The target is a DUF4242 domain-containing protein from Rhodobacterales, or possibly one domain of it.

Target sequence: MKYAVYTKWVWPNGVPSAEEMQARHRAVKSKTKAENILWWQIDENTHQSLIVYPSEDAAIEEMAQRDAMRKETIDETGHKMVEETKGPFLSIMADV

The binder is a nanobody, with this starting sequence: EVQLVESGGGLVQAGGSLRLSCVASGIDISVGRVAWYRQPPGNERDWVATISDGGTKYADSVKGRFTVSRDNAKNTLYLQMNSLEPEDTATYYCWDWVNEIWGQGTLVTVSS

A model of the two together, with the target as the first chain:
Amino acid sequence: MKYAVYTKWVWPNGVPSAEEMQARHRAVKSKTKAENILWWQIDENTHQSLIVYPSEDAAIEEMAQRDAMRKETIDETGHKMVEETKGPFLSIMADV
Amino acid sequence: EVQLVESGGGLVQAGGSLRLSCVASGIDISVGRVAWYRQPPGNERDWVATISDGGTKYADSVKGRFTVSRDNAKNTLYLQMNSLEPEDTATYYCWDWVNEIWGQGTLVTVSS
């Protein structure tokens, strides 16, 4: 069962540019267990993320690494996570 | 492989200046978001400055004294530190947000 992780982030000094976000995607793409990572902007200071994992186990393993990294990096840019929800996908249209 | 290597640390008198370098290999830091941190002896690592597409940002404690810049031809991040104070004594690290890597650090000691 594929597994979803949704997060919402607030950036007091502004969401990183699309170019910076794409650079981060390129760096993560070869290392991540995720099948896809989607980032979109809500306003100047807020972005949201949806990560599609092939399984709950893949999500648990990768989230533990991400949480450790987040603790180290939160202070440097002033950004912070304000929402996190997760669970198994009921359906993904591309798979049917 | 991605690597950041800091250099330029040393002993300097209060009021003096020093320029730190962070040489990147395996990545192109001209389009990234990179930062300087410092860890004073016996303390936690503190943010110092960031350079990104949106420009530069500084901690209040260093504004007006420190300048972060990058040289794209050399793939190098710099921290120019002026009007140094004993409180600036620390190991200075560079950090690459895109790849989530730290450098090894360079020690700066400011004597009174």

Both chains are numbered sequentially, without antibody numbering. The target's site comprises a loop spanning W11 to S17, a helix face from E19 to A27, and a second loop from T73 to T77. All structures here are computed, and each change's effect is inferred from a model of the interface, not measured.

Initially, the binder's CDR1 and CDR2 lie near the target's first loop and E20, CDR3 lies along the helix, and framework residues Y37 and W47 meet target E76. Each round alters the working design, the best binder so far, and is compared with it.

## Round 1

Would S52→T be predicted to disrupt binding? Yes, modelled binding weakens. The CDR2 serine only grazes target E20, yet with threonine the binder cannot be placed reliably. There may be little room for the added methyl group. S52 stays.

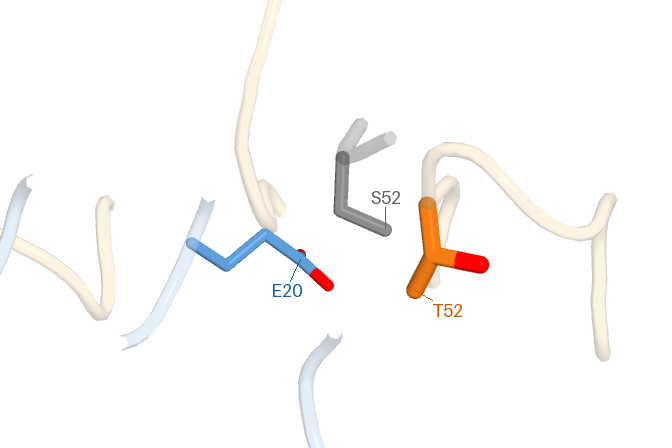
S52→T beside target E20, with the old side chain gray, the new one orange and target residues blue. In every panel, a dashed line is a polar contact in that particular model; some don't hold up in repeat predictions, and the text doesn't count them.

## Round 2

What's the likely effect of K57→N with E100→M? A predicted gain in binding. In CDR2, asparagine rests against target N13 as lysine did. In CDR3, methionine keeps the glutamate's contact with target R24 and M69 but gives up salt bridges to R24 and R66. Those bridges may not have repaid the cost of shielding a charge from water, though neither substitution is tested alone. Both enter the working design.

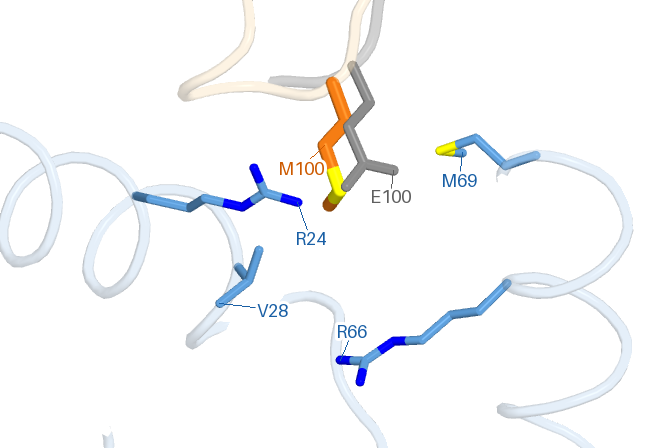
E100→M with target R24, V28, R66 and M69.

## Round 3

Up, down, or flat: predicted binding after R33→F and Y58→R? Sharply down. R33, in CDR1, lies against target P16 and forms a salt bridge with E20, which phenylalanine cannot do. Y58, in CDR2, has no lasting contact with the target. The variant finds no dependable pose, plausibly for want of that bridge, and is dropped.

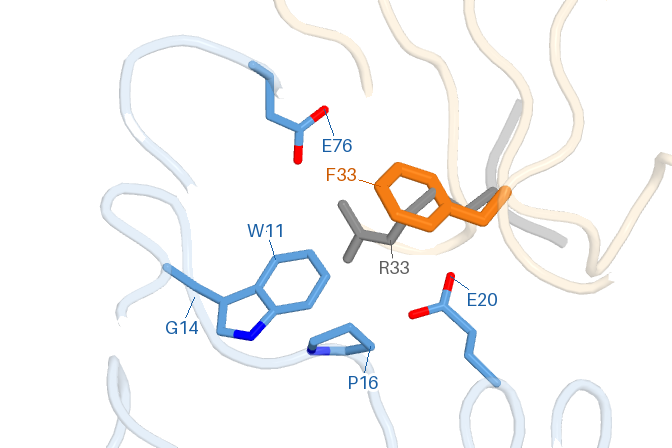
R33→F, overlaid on the earlier pose, near target P16, E20 and E76.

## Round 4

Might the variant with R33→K and D53→E be expected to bind more poorly? Yes, much poorer binding is expected, although both charges are preserved. Lysine lacks arginine's flat, multi-donor tip for pairing with target E20. D53, in CDR2, hydrogen-bonds to target S17 near the acidic E19 and E20, and a longer side chain could spoil that fit. The placement becomes uncertain, and neither substitution is kept.

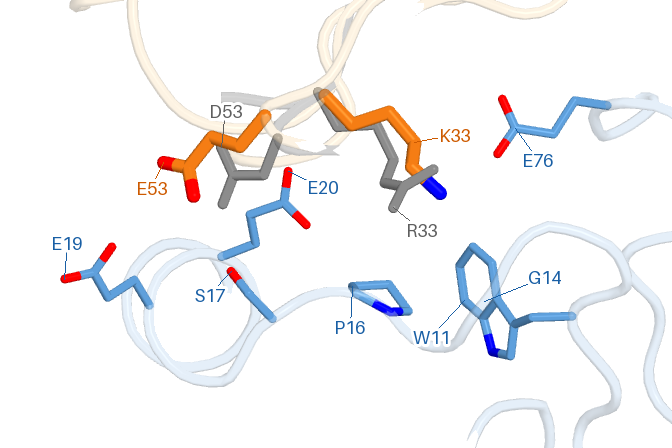
R33→K and D53→E, overlaid on the earlier pose, near target P16, S17, E19 and E20.

## Round 5

Would W97→Q disrupt binding in the model? Yes, predicted binding falls severely. This CDR3 tryptophan nestles among target W11, P16, E20, M21 and R24, and its backbone hydrogen-bonds to R24. With glutamine, no convincing complex emerges. A smaller, polar side chain probably cannot fill this largely nonpolar patch, so W97 stays.

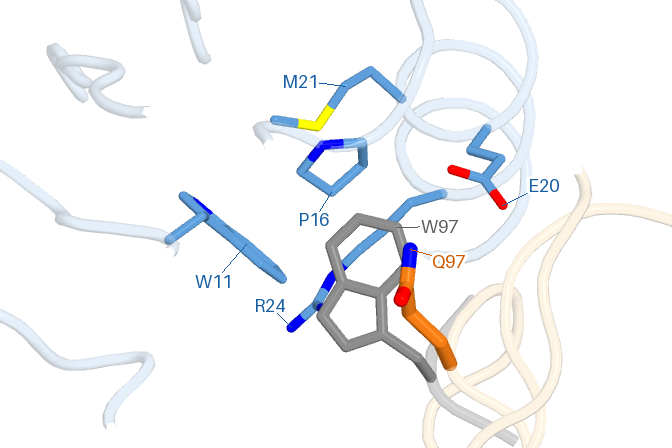
W97→Q, overlaid on the earlier pose, among target W11, P16, E20, M21 and R24.

## Round 6

What is G54→K likely to do? Binding is predicted to improve. The CDR2 glycine makes no consistent contact, whereas lysine reaches the backbone of target V15 and forms a hydrogen bond. A long donor side chain seems to suit the exposed backbone of this loop. K54 joins the working design.

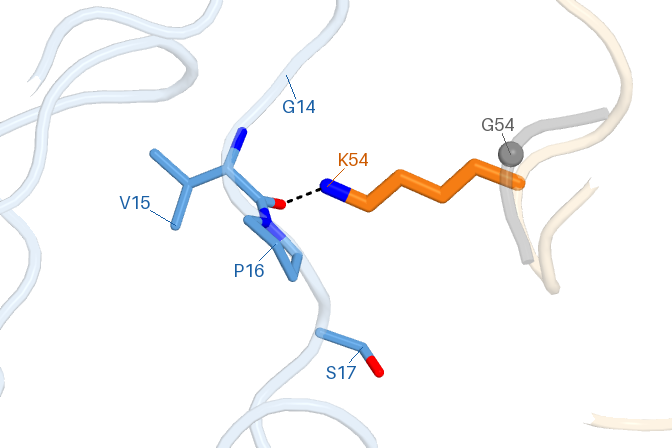
G54→K beside target G14, V15, P16 and S17.

## Round 7

Does modelled binding go up, down, or stay flat after S52→G and V98→P? Down. Glycine brushes target E20 as serine did, and the CDR3 proline keeps valine's contact with target A23. The backbone hydrogen bond to target R24 moves from W97 to P98, while binder R33 gains one to the backbone of target G14. These contacts do not explain the decline. The pair is set aside.

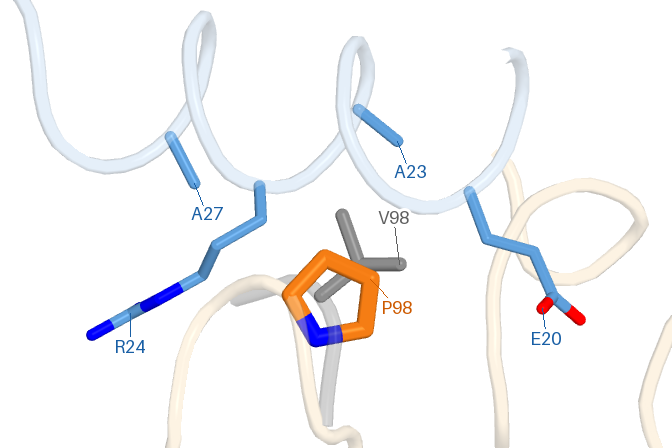
V98→P with target E20, A23, R24 and A27.

## Round 8

Might V98→P alone be expected to weaken binding? Yes, a large loss is expected. Valine sits against target A23, but the proline variant has no reliable pose. Proline restricts the backbone and may distort CDR3 beside W97. The milder loss in round 7 suggests that G52 partly cushioned it there. V98 stays.

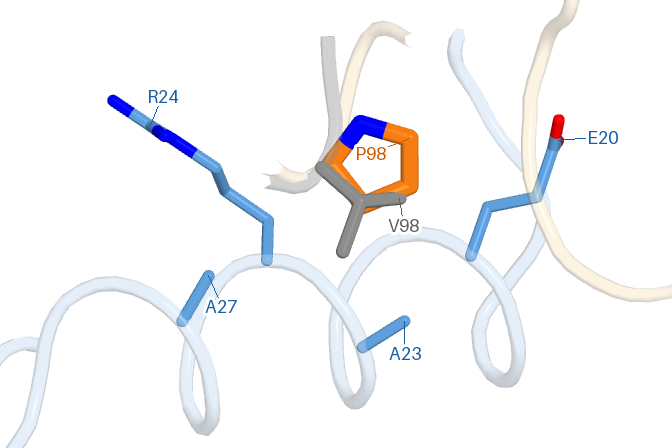
V98→P near target E20, A23, R24 and A27.

## Round 9

Would G32→I, S52→G, D53→T and M100→Q together be predicted to disrupt binding? No, they enhance it in the model. Threonine keeps the aspartate's hydrogen bonds to target S17 and, through its backbone, E20, while removing a negative charge beside E19 and E20. Relief of that repulsion is a plausible benefit, though no substitution is isolated.

I32 adds a light CDR1 contact with target E20, G52 still skims it, and Q100 lies against target R24 as methionine did. Binder R45 now meets target I74, binder K54 meets target S17, and the backbone bond to R24 passes from W97 to V98. All four substitutions are carried forward.

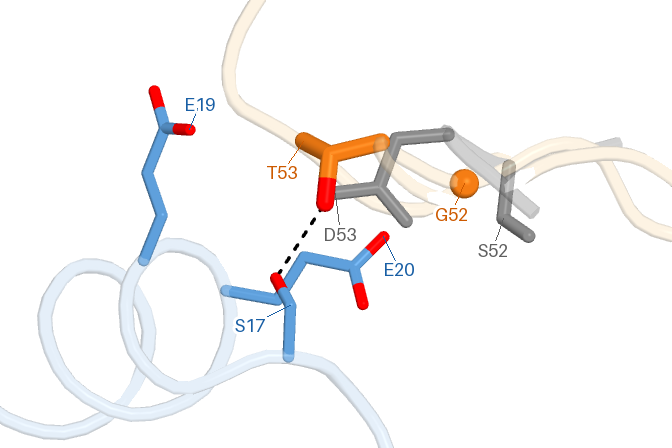
D53→T and S52→G with target S17, E19 and E20.

## Round 10

What's the likely effect of I32→R, G52→R, K54→I and N57→S? A large predicted loss, with no settled pose. Isoleucine cannot make the lysine's hydrogen bond to target V15, and serine shortens the side chain facing target N13. The arginines could complement target E20 in charge, but may crowd positions that only brushed it. The cause cannot be narrowed further, and all four are discarded.

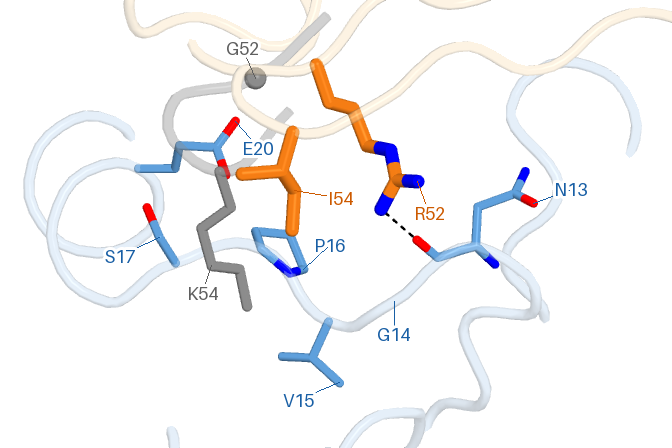
K54→I and G52→R beside the target's N13–S17 loop and E20.

## Round 11

Up, down, or flat: computed binding after T53→G and N99→F? Down. Glycine loses the threonine's bonds to target S17 and E20, and merely grazes N13 as the binder shifts. In CDR3, phenylalanine leans on target A27, where asparagine lightly met R24 and A27.

Binder R33 and K54 gain hydrogen bonds around the first loop and helix, but R33 and T50 lose polar links to target E76, and R45 leaves target I74. T53 may help hold the binder in register. Neither substitution is kept.

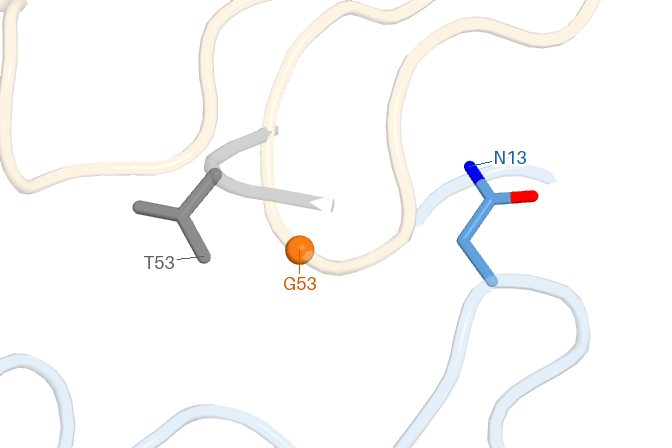
T53→G near target N13, with the old binder overlaid on the new pose.

## Round 12

Might I32→F, V34→N, T53→R and Q100→M be expected to give a poorer binder? Yes, predicted binding is far poorer. F32 spreads over target E20 and A23, M100 reaches target V28 as well as R24, and position 34 remains out of contact.

R53 trades the threonine's hydrogen bonds for a salt bridge with target E20. Meanwhile, binder R33 loses its own bridge to E20 and its contact with P16, meeting target W11 and G14 instead. The new arginine may displace it, at a cost the added contacts do not cover. The working design is unchanged.

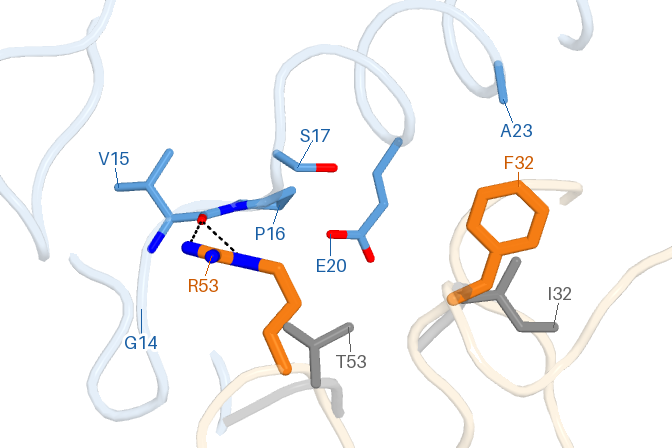
T53→R and I32→F near target S17, E20 and A23, with the old binder overlaid on the new pose.

## Round 13

Would V98→P disrupt modelled binding in the current working design? Yes, heavily. Proline keeps the contact with target A23 and the backbone bond to R24, and also presses against R24. However, the binder shifts, and its R33 loses contact with target P16 and a salt bridge with E76. G52 is present but does not prevent a large loss. Distortion of CDR3 remains a plausible cause, and valine is retained.

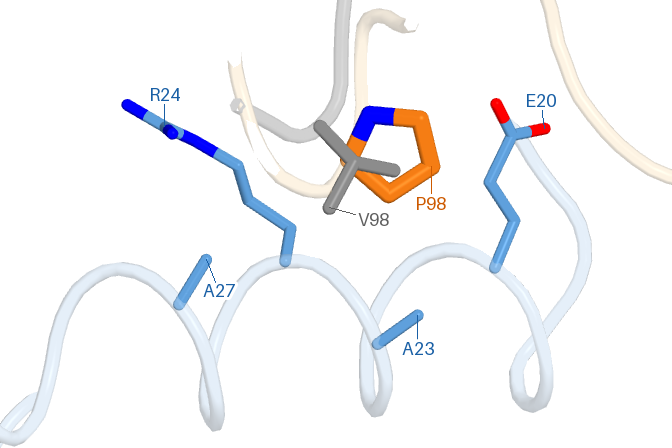
V98→P alongside target E20, A23, R24 and A27.

## Round 14

What are D28→T and V34→N likely to do? Strengthen binding, according to the prediction. Neither CDR1 position contacts the target consistently, before or after. Elsewhere, binder I32 settles against target E20, and binder Y37 meets target T77 and hydrogen-bonds to its backbone, while R33 and T50 lose polar links to target E76. The effect appears indirect, perhaps through loop shape or one less negative charge. Both enter the working design.

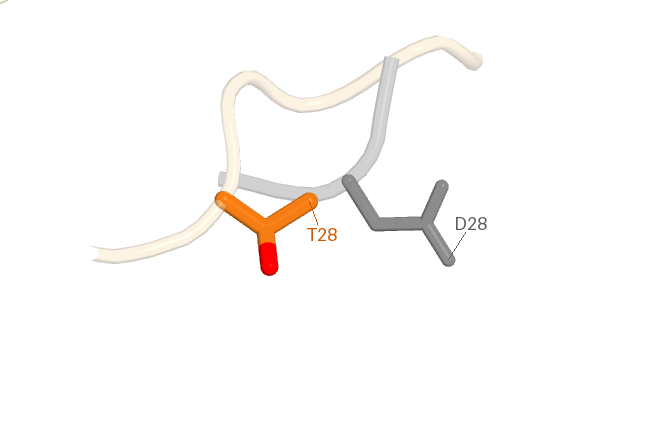
D28→T, with the old binder overlaid on the new pose and no target residue close enough to draw.

## Round 15

Is predicted binding up, down, or flat after R33→P? Far down. Proline offers neither the charge for a salt bridge with target E20 nor arginine's reach across P16, and it may also bend CDR1. The binder has no trustworthy placement. This single substitution supports the suspicion from rounds 3 and 4 that the arginine matters, and R33 stays.

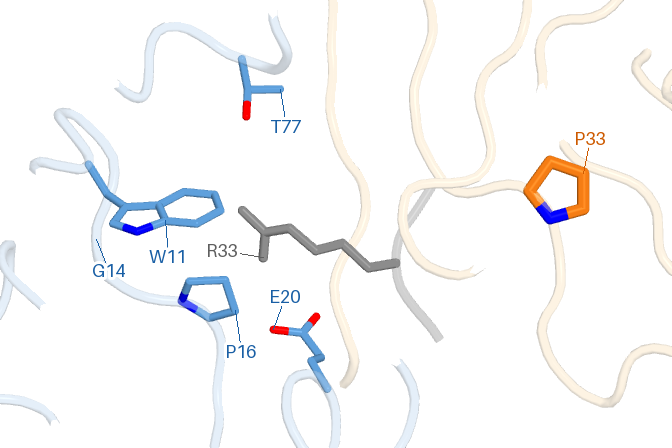
R33→P, overlaid on the earlier pose, near target W11, P16 and E20.

## Round 16

Might the variant with I29→F, G52→S, K54→R and Q100→I be expected to bind more poorly? Yes, much weaker binding is expected. Position 29, in CDR1, stays away from the target, and S52 only skims target E20. R54 keeps the bond to target V15 but rests on G14 instead of S17, while I100 adds target M69 to its R24 contact.

Binder Y37 loses its hold on target T77, and the backbone bond to R24 returns from V98 to W97. These modest changes do not clearly account for so large a drop. The set is rejected.

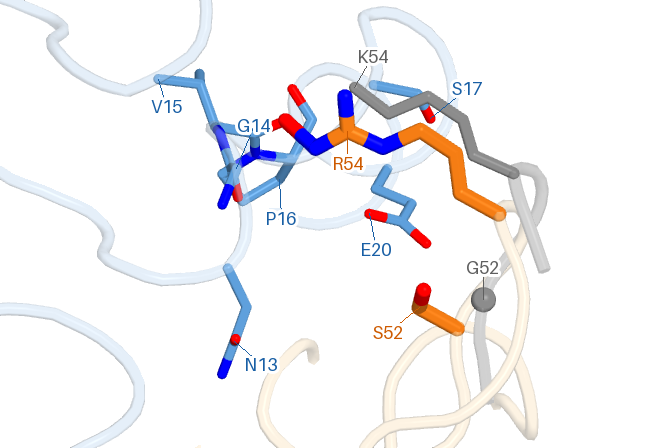
K54→R and G52→S beside the target's N13–S17 loop and E20.

## Round 17

Would I32→K, T53→K, W97→S and Q100→W be predicted to disrupt binding? Yes, drastically, and no credible pose remains. Serine removes the ring that covered target W11, P16 and M21, which round 5 suggests could be damaging by itself. The lysines replace I32's contact with target E20 and T53's hydroxyl at target S17, while W100 adds bulk beside target R24. None is carried forward.

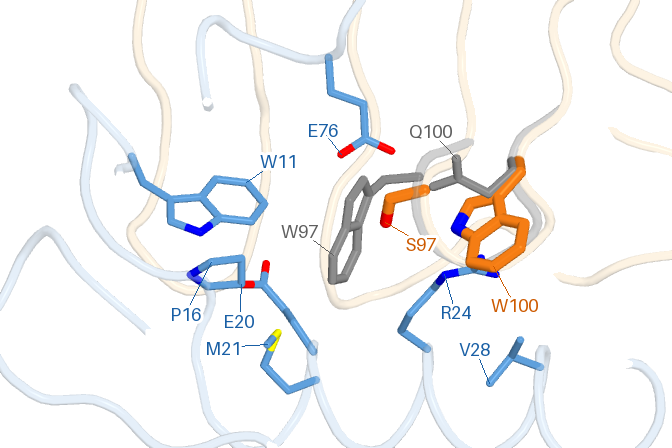
W97→S and Q100→W, overlaid on the earlier pose, near target W11, P16, M21, R24 and V28.

## The resulting design

The best design overall comes from round 14 and carries D28→T, G32→I, V34→N, S52→G, D53→T, G54→K, K57→N and E100→Q. It is predicted to bind far better than the starting nanobody, with moderate confidence in the modelled interface.

Final sequence: EVQLVESGGGLVQAGGSLRLSCVASGITISVIRNAWYRQPPGNERDWVATIGTKGTNYADSVKGRFTVSRDNAKNTLYLQMNSLEPEDTATYYCWDWVNQIWGQGTLVTVSS

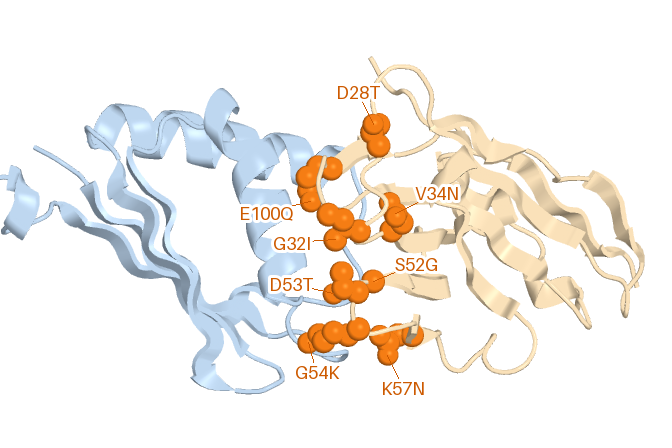
The final complex, with the target pale blue, the binder pale orange and side chains that differ from the start as orange spheres.

## What this target wants

The predictions favor two anchors on the binder: a large aromatic, W97, against target W11, P16, M21 and R24, and an arginine, R33, that crosses target P16 and pairs with E20. Every variant replacing either is predicted to bind far worse.

In CDR2, they favor a small, neutral hydrogen-bonding residue at 53 for target S17 and a lysine at 54 for the backbone of target V15. Less certainly, because they arrived alongside other changes, they favor glycine at 52, asparagine at 57 against target N13, isoleucine at 32 against E20, and an uncharged, flexible side chain at 100 against R24. Binder V98 covers target A23, while framework Y37 and R45 hold the target's I74–T77 stretch.

The predictions argue against proline at binder position 98, anything larger than serine at 52, and long charged side chains at 53. Extra positive charge around target E20 brings no predicted gain in the combinations tried, so preserving the existing R33 salt bridge looks more useful than adding another.